Editing a minibinder against CutA

The starting design is a 94-residue minibinder that rests its second and third helices against a largely helical patch of the bacterial divalent-cation tolerance protein CutA. Every structure and outcome here is computed, and none has been measured in an experiment.

Target sequence: MIPQKTSKAIVIFITAASNNEAKKIGHILIEENLIACCNIVQSVESIFRWQGKLHSEQEVLMLCKTREELFGTIEKRVRQLHSYEVPEIIAMPITQGSEDYLNWIVKETKPDQETRDK

Starting design: GKREAERIAERELREAEKIYRRYLKRAEELGFASYFYFFYLDAQDAIEREKYPILDAFKKFRAALSDTLTDEQFEVIEEFAREVDRAGAEIRAQ

Modelled complex:
């Protein structure tokens, strides 16, 4: 008995090295019913400091819409598929959205207790 | 005009597409055409980023999908990868 009214939608942000990598990851996550959709934003410049040095990299940003309870499963799957050893995978709650759209996200993704390994 | 490396990569990508279309029929017959397309995206990425051989991308792909695809399905992807590697090496040698 999972209270469906308490399933909350999130956006998971994933940074990929290339458009093709983002497309592969997105397609596999959708195929496995882990996300409802993803937007792929190309030509993202990532500026960061690492080991005392300033870096600027061209990357691709994925915005994946799913249920919050699937985050752990998605993180494990993305680590298996991603070319980076430590990929950026972070999430934010969707605090507001149209009712039909939020219901669609839930409809297109696995229920927590019947489709997860545990 | 285009740079020499860009012209070579474009030719490799066109050849890879021809090879992909030949193998796609077997992938459809074996019921894994979508996953074959996902590997084709990895192959395109490797060509565009000059990450040879394509067979290395296949080894990573096989590891990530070992519980999803059968050995027979992986054999199709491996044959595709090896043929793309051979064709690409010939193009780069010209």
């Amino acid at each position: 008995m999972i209270p469906q009214k308490t399933s909350k939608a999130i956006v998971i942000f994933i940074t990929a090295a290339s458009n093709n990598e983002a497309k592969k990851i997105g397609h596999i996550l959708i195929e496995e019913n882990l996300i409802a959709c993803c937007n792929i934003v190309q030509s993202v410049e990532s500026i960061f400091r690492w080991q005392g040095k300033l870096h600027s990299e061209q990357e691709v940003l994925m915005l994946c819409k799913t249920r919050e309870e699937l985050f752990g499963t998605i993180e494990k799957r993305v680590r298996q598929l991603h070319s980076y050893e430590v990929p950026e995978i972070i999430a934010m709650p969707i605090t507001q959205g149209s009712e039909d759209y939020l219901n669609w996200i839930v409809k297109e993704t696995k229920p927590d207790q019947e489709t997860r390994d545990k | 005009g285009k740079r020499e490396a860009e012209r070579i990569a474009e030719r490799e990508l066109r050849e890879a597409e021809k090879i992909y279309r030949r193998y796609l029929k077997r992938a459809e017959e074996l019921g894994f055409a979508s996953y074959f397309y996902f590997f084709y995206l990895d192959a395109q990425d490797a060509i565009e980023r000059e990450k040879y051989p394509i067979l290395d991308a296949f080894k990573k792909f096989r590891a990530a999908l070992s519980d999803t695809l059968t050995d027979e399905q992986f054999e199709v992807i491996e044959e595709f990868a090896r043929e793309v590697d051979r064709a690409g090496a010939e193009i780069r040698a010209q």

On the binder's second helix, Y35, F38, L41, D42, D45 and E48 face the target between S18 and E31. On its third, A64 meets target R77 and Q80. Each trial edits the incumbent, the best binder design so far.

Trial 1. True or false: Y to R at position 35, L to E at 41 and A to Y at 64 would favor binding. Y35 touches target E31, L41 lies against target N20, K23 and K24, and A64's backbone hydrogen-bonds to target R77.

Prediction: False; they strongly disfavor it, and the starting design stays. No reliable pose emerges, and the three edits cannot be judged separately.

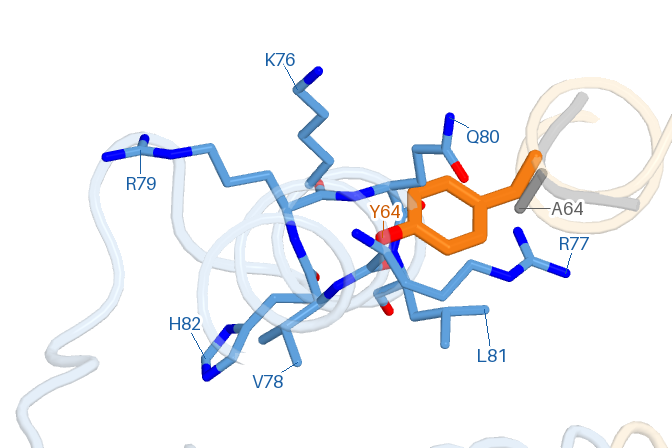
A to Y at 64, overlaid on the earlier pose near target R77, Q80 and L81, with the old side chain gray, the new orange and the target blue. Here and below, any dashes link polar atoms that lie close in one sampled model; the text goes by what most predictions agree on, which may be fewer bonds.

Trial 2. Do F to P at position 38 and L to N at 65 make a stronger binder or a weaker one? F38 rests on target H27 and I28, while L65, in the third helix, grazes target E32 and R77.

Prediction: A much stronger one, which becomes the incumbent. P38 sits against target K24 and I28, and N65 hydrogen-bonds to target R77. Binder S34 gains a hydrogen bond to target E31 and binder Y35 reaches target I28, though binder E48 loses its bond to target N20. A smaller residue may let the helix settle while the amide suits arginine, but neither edit is tested alone.

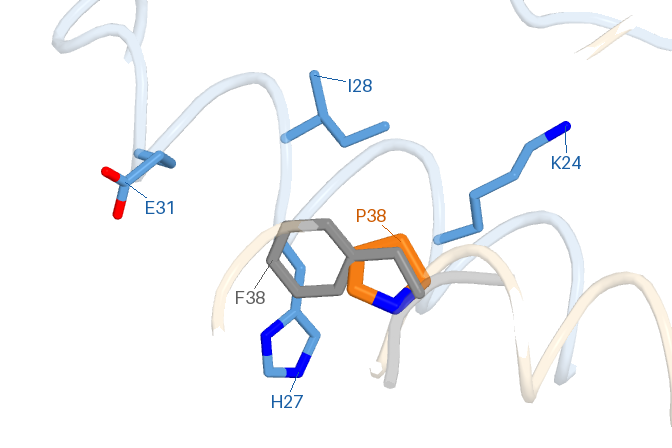
F to P at 38, with target K24, H27, I28 and E31.

Trial 3. How would L to F at position 41 and A to K at 64 change engagement? L41 contacts target N20, K23 and K24, and A64 meets target R77 and Q80.

Prediction: They weaken it greatly and are dropped. The variant finds no dependable placement. The ring may crowd its site, or the lysine may repel target R77.

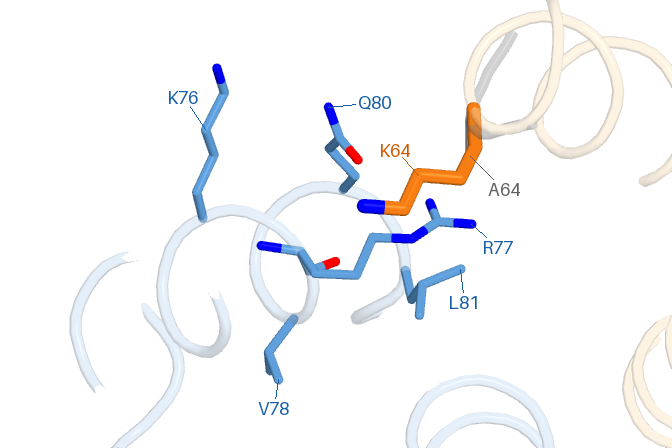
A to K at 64, overlaid on the earlier pose near target K76, R77 and Q80.

Trial 4. Would Y to R at position 35 and Q to N at 44 help or hurt? Y35 covers target I28, E31 and E32, hydrogen-bonding to the last, while Q44 brushes target N20.

Prediction: Hurt, badly, so the incumbent stands. R35 forms a salt bridge with target E32 but loses the ring's packing, and N44 still only brushes target N20. Neighboring contacts shift too. A charge pair seems a poor substitute for the aromatic surface.

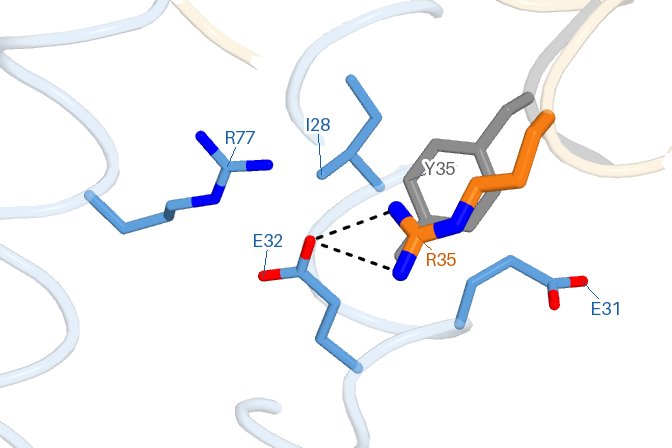
Y to R at 35, with target I28, E31 and E32.

Trial 5. What is the call on P to Y at position 38: keep, cut or indifferent? P38 nestles against target K24 and I28.

Prediction: Cut; binding worsens. Y38 contacts target H27 and I28 and hydrogen-bonds to target E31, but leaves target K24. Binder S34 and L41 both lose some packing, suggesting that the ring displaces the helix.

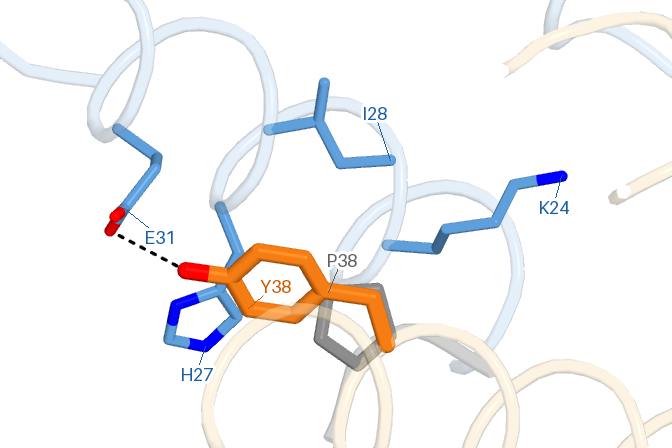
P to Y at 38, with target K24, H27, I28 and E31.

Trial 6. True or false: L to T at position 41 and E to A at 48 would favor binding. L41 spans target N20, K23 and K24, whereas E48 hardly reaches target N20.

Prediction: False; they sharply disfavor it and are discarded. T41 retains target N20 and K23 but loses K24, and A48 has no lasting contact. Threonine may be too short, although either edit could contribute.

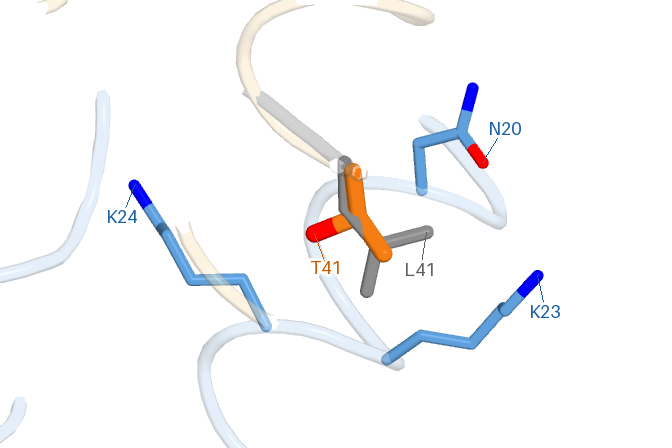
L to T at 41, with target N20, K23 and K24.

Trial 7. Does P to E at position 38 give a stronger binder or a weaker one? The proline touches target K24 and I28.

Prediction: A far weaker one, so proline stays. No convincing pose appears. Despite the nearby lysine, burying a charge against target I28 is probably costly.

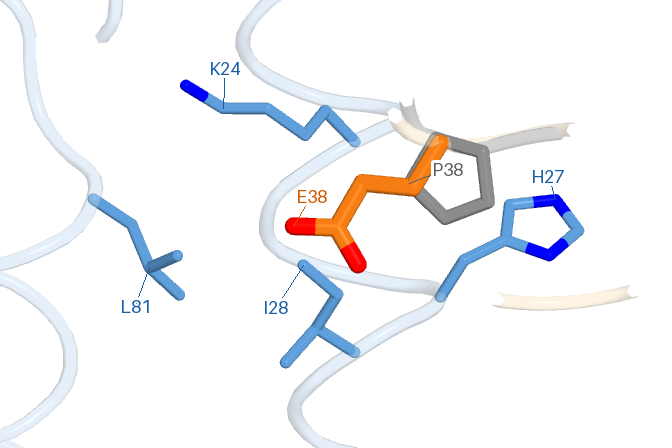
P to E at 38, overlaid on the earlier pose near target K24, H27 and I28.

Trial 8. How would Y to N at position 37, A to G at 64 and T to P at 68 change engagement? Y37 hydrogen-bonds to target K23 and leans on target H27, A64 meets target R77 and Q80, and T68 skims target E32 and R77.

Prediction: They weaken it severely, and none is kept. The pose becomes uncertain, perhaps through loss of the ring, or because glycine and proline disturb the backbone.

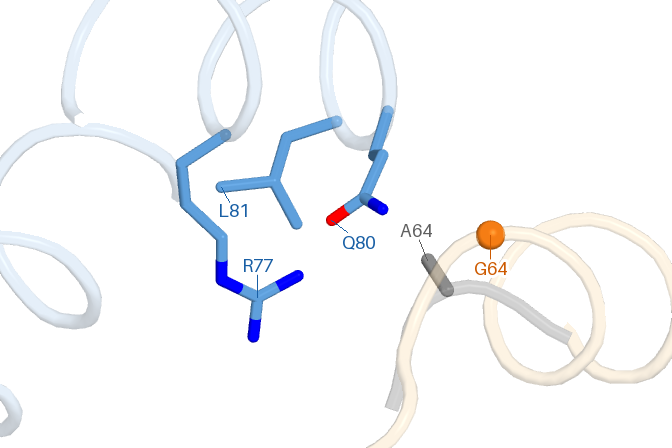
A to G at 64, overlaid on the earlier pose near target R77, Q80 and L81.

Trial 9. Would P to I at position 38, L to F at 41 and D to Q at 45 help or hurt? P38 touches target K24 and I28, L41 spans target N20, K23 and K24, and D45 hydrogen-bonds to target S18.

Prediction: Hurt, greatly; the incumbent remains. No trustworthy pose results. Three larger side chains on one helix face may overfill the interface.

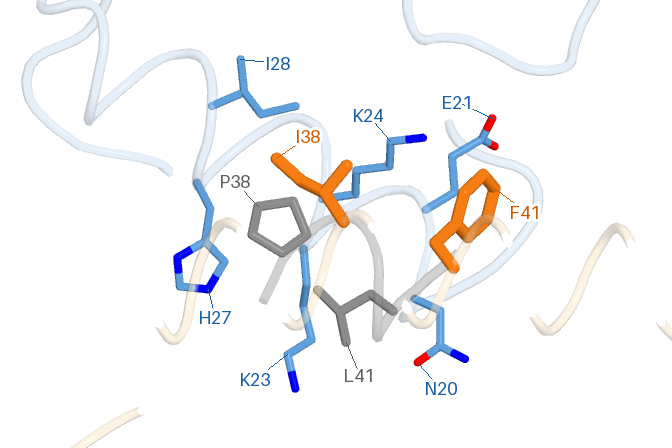
L to F at 41 and P to I at 38, with target N20, K23, K24 and I28.

Trial 10. Keep, cut or indifferent on Y to H at position 35? Y35 lies across target I28, E31 and E32.

Prediction: Cut; binding worsens sharply. This edit alone leaves the binder without a reliable pose. Histidine probably lacks the reach to reproduce tyrosine's packing and its hydrogen bond to target E32.

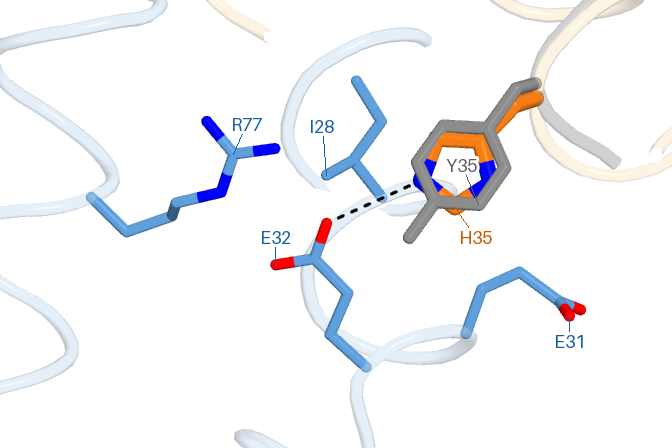
Y to H at 35, with target I28, E31 and E32.

Trial 11. True or false: T to R at position 68 would favor binding. T68 sits in a loop, just grazing target E32 and R77.

Prediction: True, and the variant becomes the incumbent. R68 lies against both residues and forms a salt bridge with target E32, which apparently outweighs the nearby positive charge of target R77.

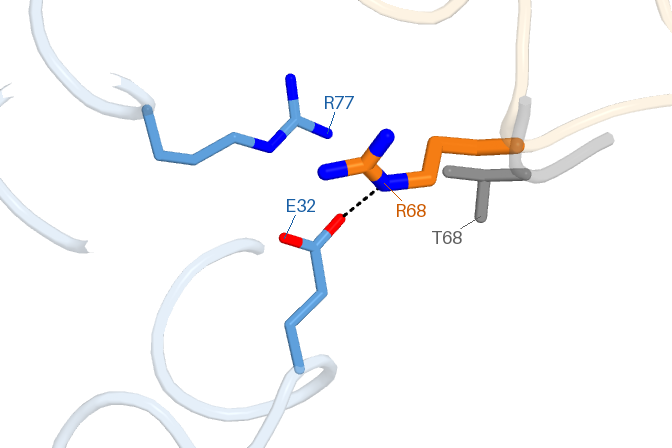
T to R at 68, with target E32 and R77.

Trial 12. Does I to V at position 91 make a stronger binder or a weaker one? I91, in the fourth helix, has no stable target contact.

Prediction: Neither; it binds about equally and is not adopted. Valine also stays off the interface, which likely explains the result.

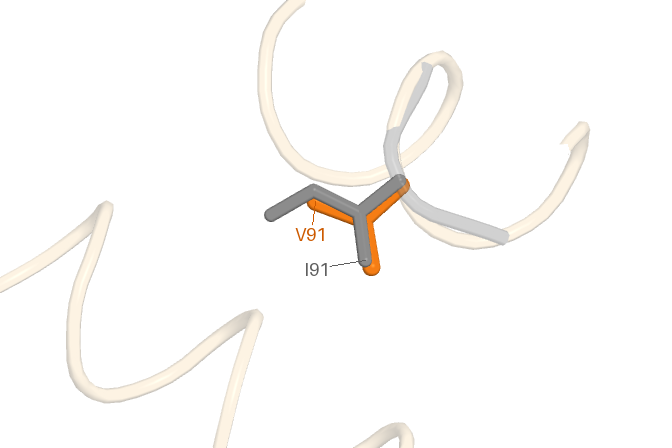
I to V at 91, with no target residue close enough to show.

Trial 13. How would A to G at position 33 and P to A at 38 change engagement? A33, in the second helix, makes no consistent contact, while P38 touches target K24 and I28.

Prediction: They leave it about unchanged, and the incumbent stays. G33 remains out of contact and A38 keeps proline's partners, suggesting that compactness matters more than proline's ring.

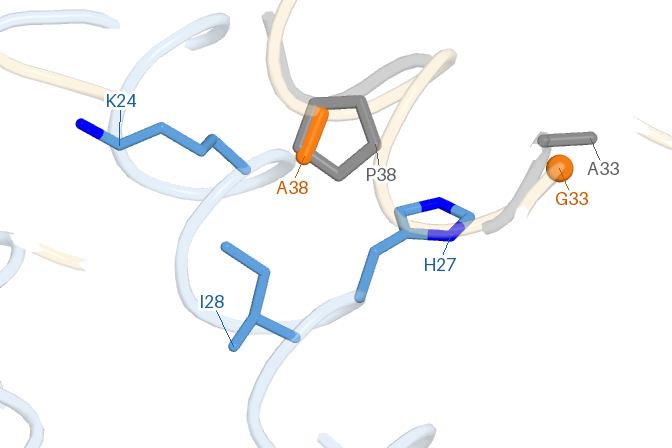
P to A at 38 and A to G at 33, with target K24, H27 and I28.

Trial 14. Would R to E at position 7 and L to Q at 55 help or hurt? These residues, in the first and third helices, have no regular target partner.

Prediction: Neither, really, and both edits are left behind. The new side chains likewise appear too remote to matter.

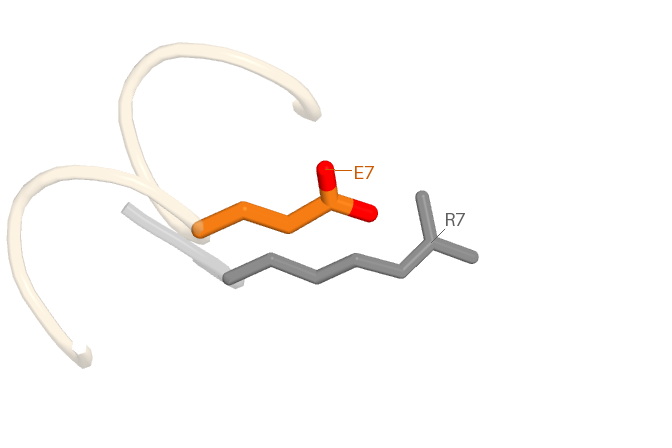
R to E at 7, with no target residue nearby.

Trial 15. Keep, cut or indifferent on R to E at position 21? Binder R21, in the first helix, has no sustained target contact.

Prediction: Indifferent; binding is essentially flat, so arginine stays. Glutamate finds no partner either, so the target probably feels little of the charge reversal.

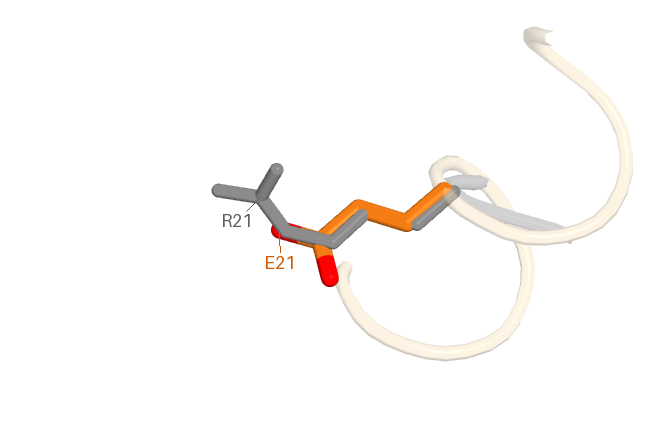
R to E at 21, with no target residue in range.

Trial 16. True or false: D to Q at position 42, Q to T at 44 and A to Y at 64 would favor binding. D42 forms a salt bridge with target K24, Q44 brushes target N20, and A64 meets target R77 and Q80.

Prediction: False; they strongly disfavor it and are dropped. Q42 still touches target K24 but without the salt bridge, T44 hydrogen-bonds to target N20, and Y64 preserves alanine's contacts. The lost charge pair or the added bulk could be responsible.

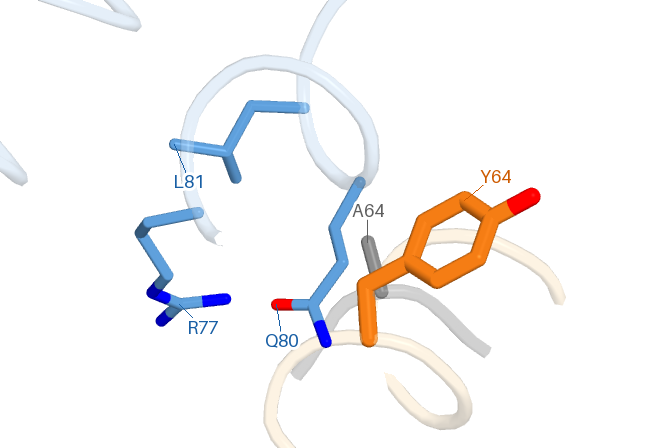
A to Y at 64, with target R77, Q80 and L81.

Trial 17. Do E to M at position 12, S to V at 34 and P to A at 38 give a stronger binder or a weaker one? E12, in the first helix, is off the interface, S34 hydrogen-bonds to target E31, and P38 touches target K24 and I28.

Prediction: A stronger one, and all three edits carry forward. V34 gives up the hydrogen bond and rests on target H27 and E31, A38 keeps proline's contacts, and M12 stays clear. Binder Q44 gains a hydrogen bond to target N20. Broader packing may help, but no edit is isolated.

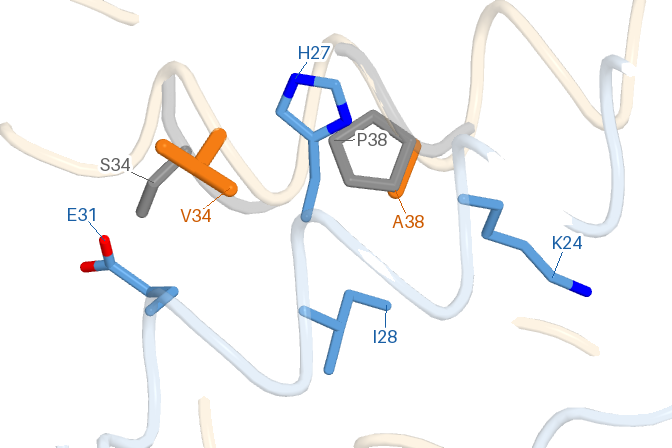
P to A at 38 and S to V at 34, with target K24, H27, I28 and E31.

This design is the best overall, with a confidently modelled interface and far better predicted binding than the start. It carries the new residues M12, V34, A38, N65 and R68.

Final design: GKREAERIAERMLREAEKIYRRYLKRAEELGFAVYFYAFYLDAQDAIEREKYPILDAFKKFRAANSDRLTDEQFEVIEEFAREVDRAGAEIRAQ

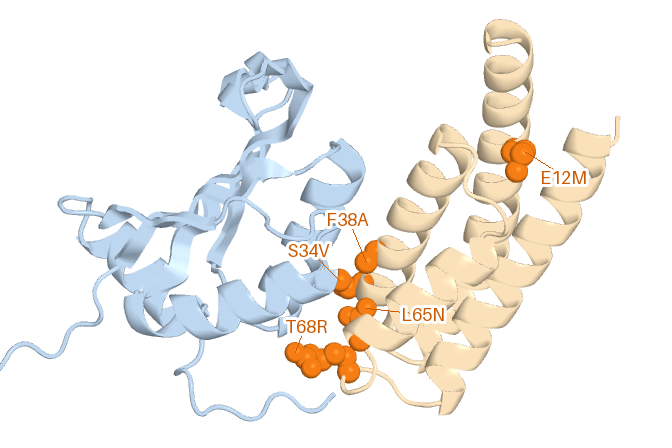
The final complex, with the target pale blue, the binder pale orange and side chains that differ from the start as orange spheres.

The predictions favor a close-fitting second helix, with tyrosine at 35 across target I28, E31 and E32, and compact proline or alanine at 38 against target K24 and I28. They also favor arginine at 68, paired with target E32. On the less direct evidence of combined edits, they support valine at 34 and tyrosine at 37 beside target H27, leucine at 41 along target K23 and K24, aspartates at 42 and 45 for target K24 and S18, and alanine at 64 with asparagine at 65 for target R77. They argue against an aromatic or acidic residue at 38 and against arginine or histidine at 35, and they show little gain from editing only positions away from the interface.